Designing a minibinder against a Thermofilum cyclophilin-like protein

The target is a cyclophilin TM1367-like domain-containing protein from Thermofilum sp. The site of interest spans several strands, the loops beside them and a short helical stretch.

Target sequence: MVSDFSMMKKFSATSNYRLKIKTPLGSLTVVLKGSWAPRNVRLILEKTPFTARGFKSTPDIYQMIVGFDLPRETIYRNAKQGDFLALPTLKAYGIVLNDVHLRYPAVLMGRIESPIQEVKRIIAHGAKVMFEVEPNA

Starting binder, 88 residues: MSARDEILALLRANAGRLPPRARRALDRLIASGFRIDDDDELERIIEDLADADPEAAAHVIGFAQNIVEHGEDDAREHLEGLRALFER

Structure prediction before any mutation:
Amino acid sequence: MVSDFSMMKKFSATSNYRLKIKTPLGSLTVVLKGSWAPRNVRLILEKTPFTARGFKSTPDIYQMIVGFDLPRETIYRNAKQGDFLALPTLKAYGIVLNDVHLRYPAVLMGRIESPIQEVKRIIAHGAKVMFEVEPNA
Amino acid sequence: MSARDEILALLRANAGRLPPRARRALDRLIASGFRIDDDDELERIIEDLADADPEAAAHVIGFAQNIVEHGEDDAREHLEGLRALFER
């Protein structure tokens, strides 16, 4: 039996989680898929809440630099618009804005739930962004 | 003077401030003209830069992509970002 998620951050690889990312211009929601990336989804849940610095270093991926290591697991390179990625090589999470083939390994963690047009409007280069997990009611 | 030339001058002027692994990675990337054909080598270069300074690595990679794919107009943003990082 899978227990309710508690302040102890009980992770289940068969569960999905909702992550909110707040920018100075708004917020967006990510559905994290535990079965896609169990190590990275567990880590991000354990680390929340935290802040990161967002970078529009490429037109294809908004990179949110963190200060901790991200685990490597199932490699993913053919990123699709709306993907939410771990980027262990860059110590960052990524939101895929346009389809792109990555020349470095990534981990597919989930999908952006918010419309991509809204996401593109509220992200900004150099912005501080805050990550928090939405608790189950 | 182009944003490309300014970025290259800035990177060369500050390479000596980087740890040895990151310095070698930057030197290799500059020597290649920002065109590394071997994906494993490119990943090691990115990793070595990011271990030293993830924000600087993001700007260098973004600059390299802009030079190859988008031309110089977008490179000014990376120049400003790198200048600020090296001045802190």
């Amino acid at each position: 039996m899978v227990s309710d998620f508690s302040m102890m951050k009980k992770f289940s690889a068969t569960s999905n989680y909702r992550l909110k990312i707040k920018t100075p211009l708004g917020s967006l929601t990510v559905v994290l898929k535990g079965s896609w990336a169990p190590r990275n989804v567990r880590l991000i849940l354990e680390k929340t809440p935290f802040t990161a610095r967002g970078f529009k270093s490429t037109p294809d991926i908004y990179q949110m630099i963190v200060g901790f290591d991200l685990p490597r697991e199932t490699i993913y390179r053919n990123a699709k618009q709306g993907d939410f990625l771990a980027l262990p090589t860059l110590k960052a999470y990524g939101i895929v804005l346009n389809d792109v083939h990555l020349r470095y390994p990534a981990v597919l963690m989930g999908r952006i739930e918010s419309p991509i047009q809204e996401v593109k409007r509220i992200i900004a280069h150099g912005a501080k962004v805050m990550f928090e997990v939405e608790p189950n009611a | 003077m182009s944003a490309r030339d300014e970025i290259l001058a800035l990177l060369r002027a500050n390479a000596g401030r980087l740890p040895p692994r990151a310095r070698r990675a930057l030197d290799r990337l500059i020597a290649s003209g920002f065109r590394i054909d071997d994906d494993d080598e490119l990943e090691r270069i990115i990793e070595d830069l990011a271990d030293a300074d993830p924000e600087a690595a993001a700007h260098v990679i973004g600059f390299a992509q802009n030079i190859v794919e988008h031309g110089e107009d977008d490179a000014r943003e990376h120049l400003e970002g790198l200048r600020a990082l090296f001045e802190r």

Every structure and binding effect here is predicted by computer, and none is measured. Each step mutates the current lead, the best design so far. We begin with a design that the model cannot place reliably on the target.

Step 1. Problem: Could Asp37Pro, in a binder loop, boost predicted binding? Solution: No, binding likely stays level. Proline removes a charge and stiffens the backbone, but neither version has a dependable placement, so there are no contacts to interpret. We keep the starting design.

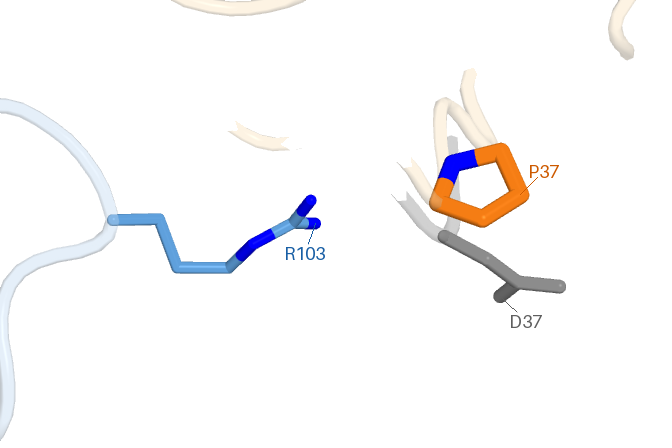
Asp37Pro near the target's Arg103, with the old side chain in gray, the new one in orange and the target in blue. These views use one predicted model apiece and draw its polar contacts as dashes; the text counts only contacts that most of the models share.

Step 2. Problem: Should we expect Asp39Gln in binder helix 3, together with His70Ile in helix 4, to strengthen binding? Solution: No, expect a decline. One mutation removes an acid and the other makes a polar position hydrophobic. With the binding mode still uncertain, we cannot say which matters, and both are dropped.

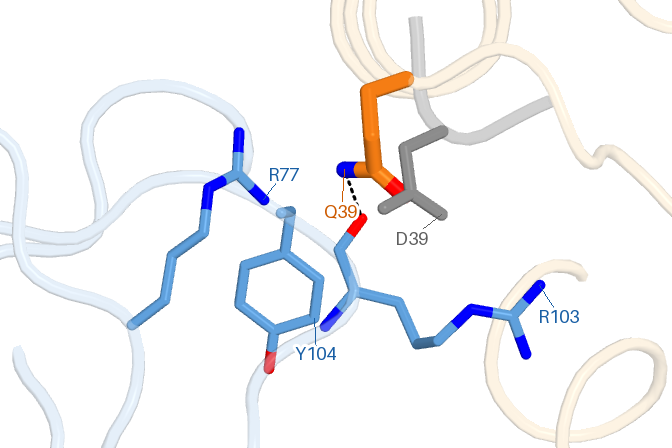
Asp39Gln with the target's Arg77, Arg103 and Tyr104.

Step 3. Problem: Can you tell me whether Leu8Val in helix 1, with Gln65Leu in helix 4, improves predicted affinity? Solution: Yes, modelled affinity improves. The binder now settles into a credible position, although neither new side chain touches the target consistently. The contacts therefore do not explain the gain, and neither mutation can be credited alone. Both enter the current lead.

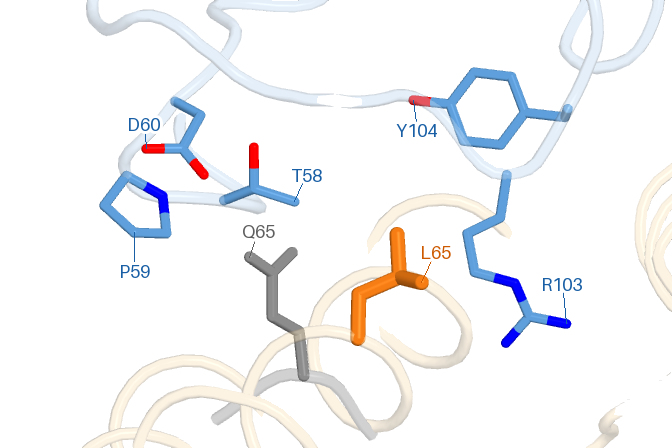
Gln65Leu with the target's Thr58, Pro59, Asp60, Arg103 and Tyr104.

Step 4. Problem: What effect does Ala58Leu, in helix 4, have on affinity? Solution: No discernible effect is predicted. Alanine only grazes the target's Ser57 and Gln63, whereas leucine rests against both, plus Phe55 and Ile65. The binder's Arg88 also approaches the target's Arg53, and repulsion between them may offset the extra packing. Ala58 stays.

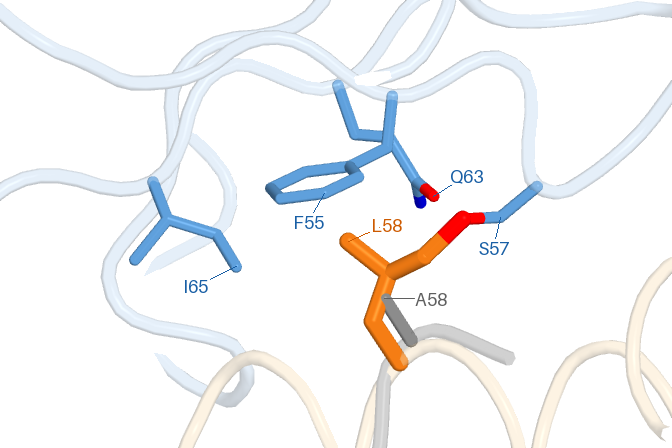
Ala58Leu with the target's Phe55, Ser57, Gln63 and Ile65.

Step 5. Problem: With Asp37Gln in the loop and Gly62His in helix 4, does predicted binding drop? Solution: Yes, it drops. Beforehand, Asp37 has a backbone hydrogen bond with the target's Arg103, and Gly62 just brushes the target's Ser57 and Thr58. Afterward, the complex has no reliable arrangement. A histidine ring may not fit where glycine sits, though the pair leaves the cause open. Neither is kept.

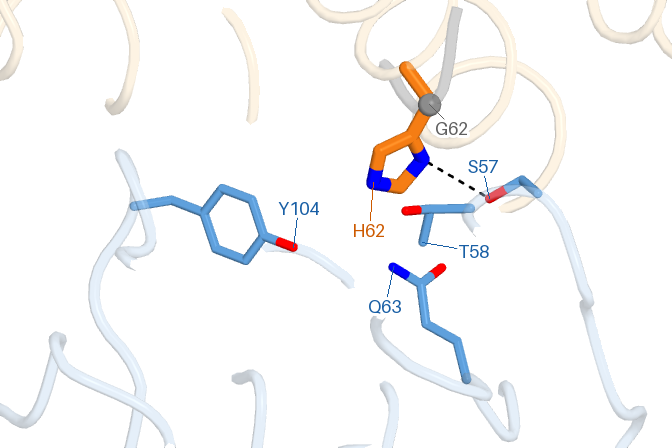
Gly62His with the target's Ser57, Thr58, Gln63 and Tyr104.

Step 6. Problem: True or false: would Asp51Ser, in helix 3, outperform the current lead in modelled binding? Solution: False, the two would roughly tie. Aspartate forms a salt bridge with the target's Lys91, which serine hardly reaches, and the binder's Arg88 again nears the target's Arg53. The bridge seems to be worth little, perhaps because water competes for both charges. Asp51 remains.

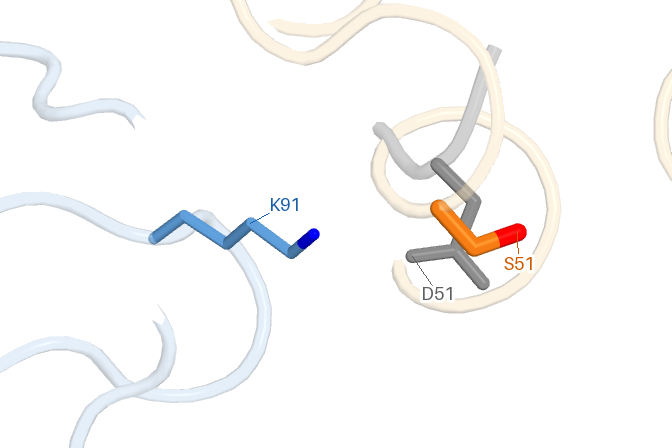
Asp51Ser with the target's Lys91.

Step 7. Problem: Could Glu43Arg, in helix 3, boost predicted binding? Solution: No, it likely reduces binding. Glutamate pairs with the target's Arg72 and lies against its Pro105. Arginine keeps the proline contact but forfeits the salt bridge, and its positive charge probably suits this arginine-rich patch poorly. We keep Glu43.

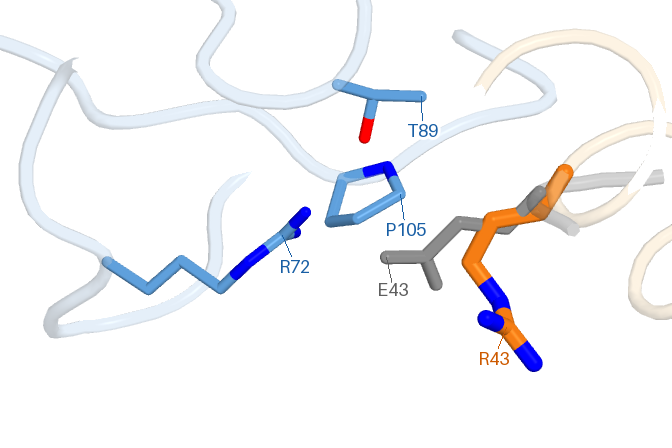
Glu43Arg with the target's Arg72, Thr89 and Pro105.

Step 8. Problem: Should we expect Leu42Phe, in helix 3, to strengthen binding? Solution: Yes, a boost is likely. Both side chains lean on the target's Arg103, but a flat aromatic ring can be a better partner for arginine. Elsewhere, the binder's Asn66 and His70 now meet the target's Thr58, and its His78 hydrogen-bonds to the target's Lys56 backbone. This suggests that the whole binder seats better. Phe42 joins the current lead.

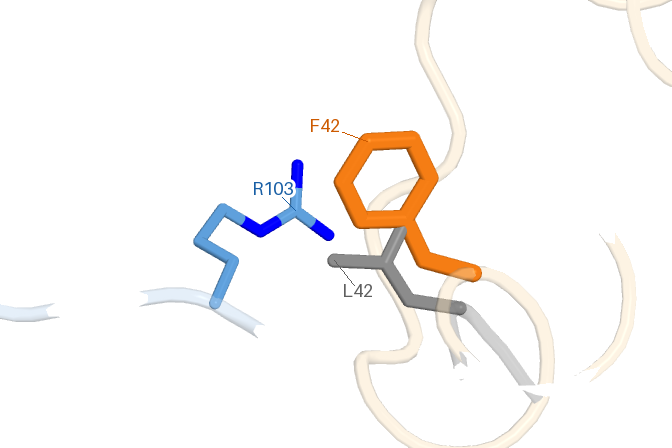
Leu42Phe with the target's Arg103.

Step 9. Problem: Can you tell me whether Ala58Trp, in helix 4, improves predicted affinity? Solution: No, modelled affinity falls steeply. In the current lead, the alanine methyl group nestles against the target's Phe55 and Ile65. With tryptophan, the model no longer finds a trustworthy placement. The large ring probably exceeds the available space, and it is discarded.

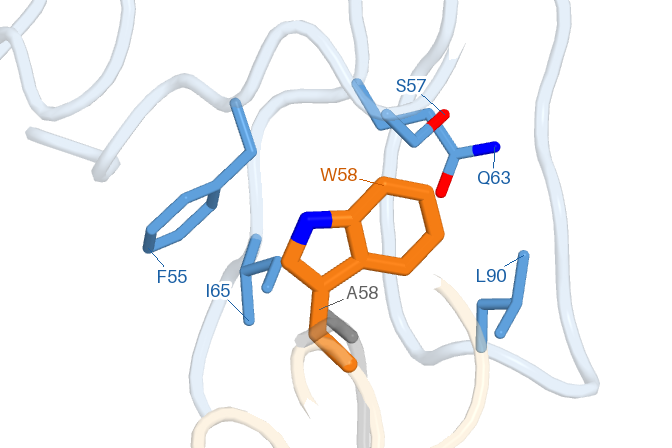
Ala58Trp with the target's Phe55, Ser57, Gln63, Ile65 and Leu90.

Step 10. Problem: What effect does Leu65Phe, in helix 4, have on affinity? Solution: Predicted affinity decreases. The binder's Leu65 now touches the target's Thr58. Phenylalanine also reaches its Pro59, and the binder's Ala58 gains a backbone hydrogen bond with the target's Ser57. However, the binder's Asn66 loses its hold on the target's Ser57 and Thr58, and its Ile46 leaves the target's Tyr104. The ring seems to displace its neighbors, so Leu65 stays.

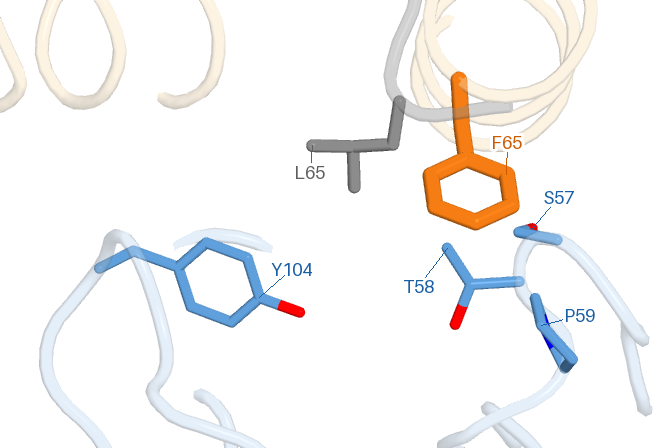
Leu65Phe with the target's Ser57, Thr58, Pro59 and Tyr104.

Step 11. Problem: With Glu43Asp in helix 3 and Glu55Val in helix 4, does predicted binding drop? Solution: Yes, it drops. The binder's Glu43, here bridging to the target's Arg77, also touches its Tyr104 and Pro105. The shorter aspartate retains only Pro105 and adds a hydrogen bond to the target's Thr89. Val55 keeps contact with the target's Phe55 but loses the salt bridge to its Arg53. The binder's Asp39 newly touches the target's Arg103, which apparently cannot compensate. Either mutation could be responsible, and neither is retained.

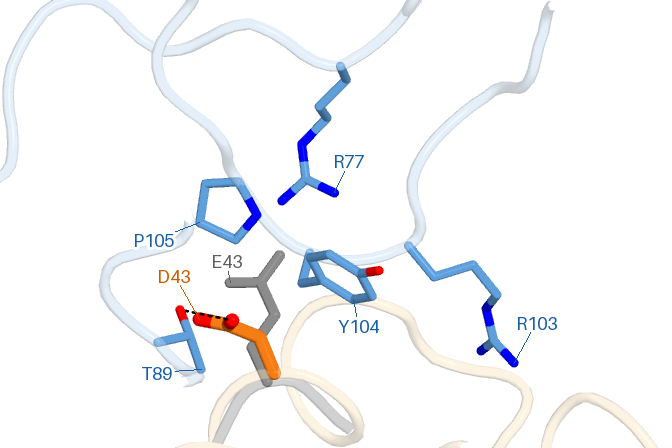
Glu43Asp with the target's Arg77, Thr89, Arg103, Tyr104 and Pro105.

Step 12. Problem: True or false: would Glu43Asp, paired with Asn66Gln in helix 4, outperform the current lead in modelled binding? Solution: False, it would underperform badly. The mutations shorten the acid that reaches the target's Arg77 and lengthen the amide that hydrogen-bonds to its Ser57 backbone and touches its Thr58. No convincing complex remains. Side-chain length may matter at either position, but neither change is tested alone. The current lead stands.

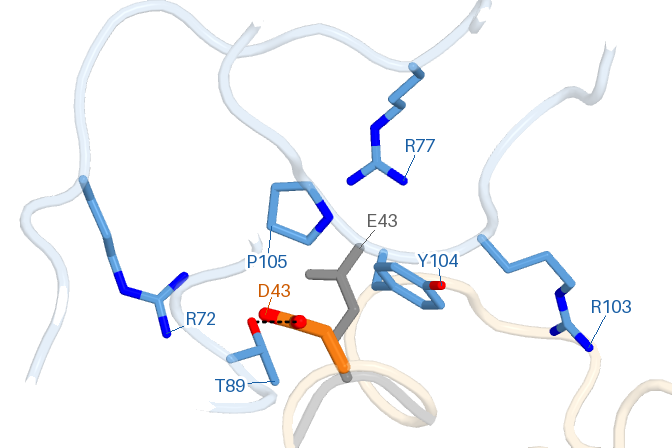
Glu43Asp with the target's Arg72, Arg77, Thr89, Arg103, Tyr104 and Pro105.

Step 13. Problem: Could Ile46Ala, in helix 3, boost predicted binding? Solution: Yes, and likely by a large margin. Isoleucine presses against the target's Thr89, Leu90 and Tyr104, while alanine only skims the first two. Meanwhile, the binder's Leu65 gains contact with the target's Arg103. The branched side chain may have been a wedge that kept the helices from settling. Ala46 enters the current lead.

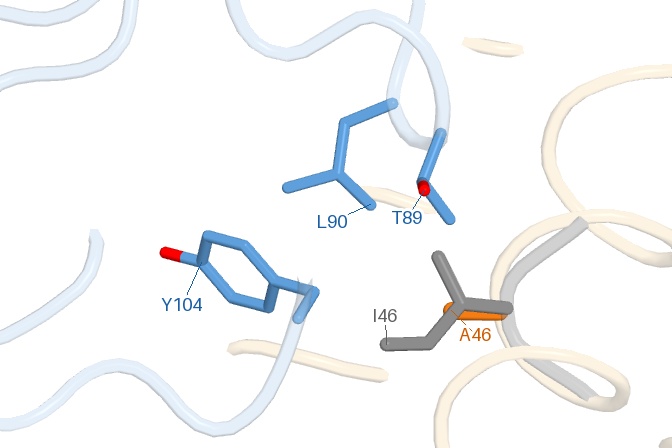
Ile46Ala with the target's Thr89, Leu90 and Tyr104.

Step 14. Problem: Should we expect Asp74Ala, in helix 5, to strengthen binding? Solution: No, expect essentially no change. Aspartate rests on the target's Pro59, and alanine makes no lasting contact. An acid against a nonpolar ring probably contributes little in the first place. Asp74 is left as it is.

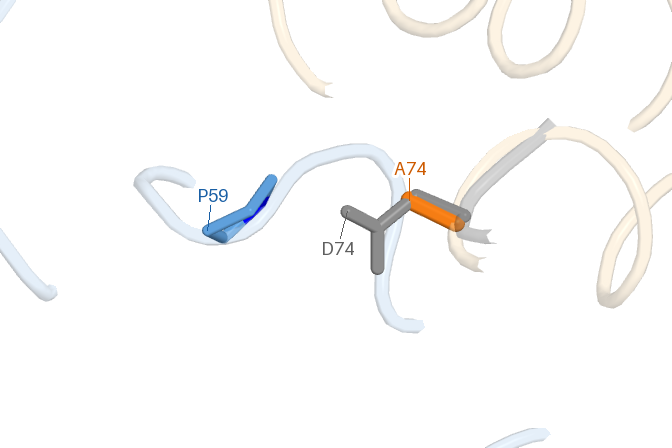
Asp74Ala with the target's Pro59.

Step 15. Problem: Can you tell me whether His59Arg, in helix 4, improves predicted affinity? Solution: No, modelled affinity drops sharply. Like histidine, arginine lies on the target's Phe55, and it adds packing and a hydrogen bond with the target's His125. The binder's Ala58 gains a backbone hydrogen bond to the target's Ser57, and its Arg88 moves away from the target's Arg53. Yet the binder's His70 and His78 lose the target's Thr58 and Lys56, respectively. The longer side chain may tilt the binder off this edge. We keep His59.

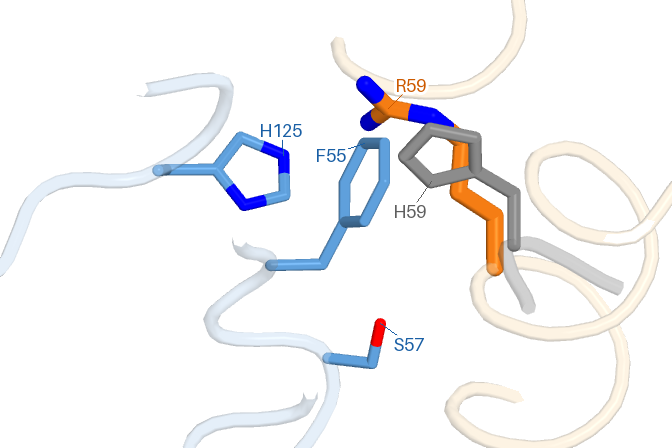
His59Arg with the target's Phe55, Ser57 and His125.

Step 16. Problem: What effect does Ala58Leu have on affinity now that the binder carries Phe42 and Ala46? Solution: Predicted affinity decreases greatly. Alanine touches the target's Ile65, and leucine adds its Phe55 and Ser57. But the binder's Asn66 and His70 leave the target's Thr58, and its His78 loses the hydrogen bond to the target's Lys56. In step 4, the lead lacked those contacts, which may be why leucine was tolerated then. Ala58 is retained.

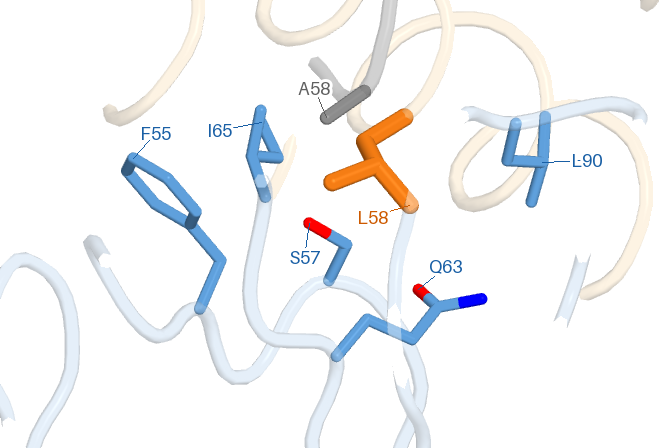
Ala58Leu with the target's Phe55, Ser57, Gln63, Ile65 and Leu90.

The best design overall comes from step 13 and carries Leu8Val, Leu42Phe, Ile46Ala and Gln65Leu. Its interface is modelled with confidence, and it is predicted to bind far better than the start.

Final binder: MSARDEIVALLRANAGRLPPRARRALDRLIASGFRIDDDDEFERIAEDLADADPEAAAHVIGFALNIVEHGEDDAREHLEGLRALFER

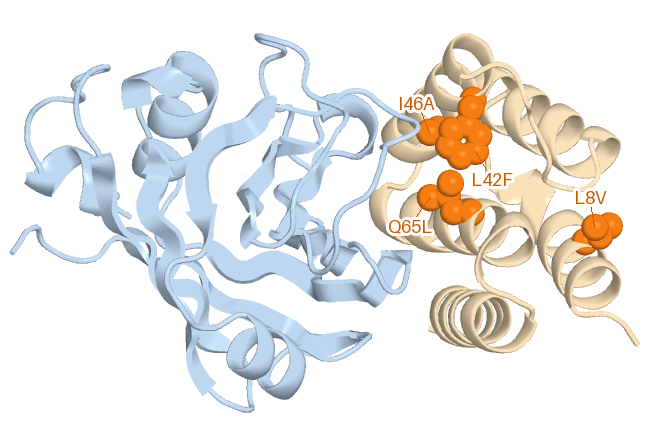
The whole final complex, with the target in pale blue, the binder in pale orange and the side chains that differ from the start as orange spheres.

What, then, does this target want? Along binder helix 3, the predictions favor an aromatic ring at position 42 against the target's Arg103, a glutamate at 43 within reach of its Arg72 or Arg77, and a small residue at 46 opposite its Thr89 and Leu90. Further acids complement this basic surface in the final model: the binder's Asp39, Glu47 and Glu55 pair with the target's Arg103, Arg72 and Arg53, respectively, although their individual worth is untested.

Along helices 4 and 5, the predictions favor alanine at 58 over the target's Ile65, histidine at 59 on its Phe55, and leucine at 65 against its Thr58 and Arg103. They also favor preserving the contacts that the binder's Asn66, His70 and His78 make along the target's Lys56 to Pro59. The binder's Asp51 and Asp74 appear more dispensable.

The predictions argue against arginine at binder positions 43 and 59, and against extra bulk at 46, 58 and 65. On this surface, they favor side chains that let the whole binder settle over those that gain contacts only for themselves.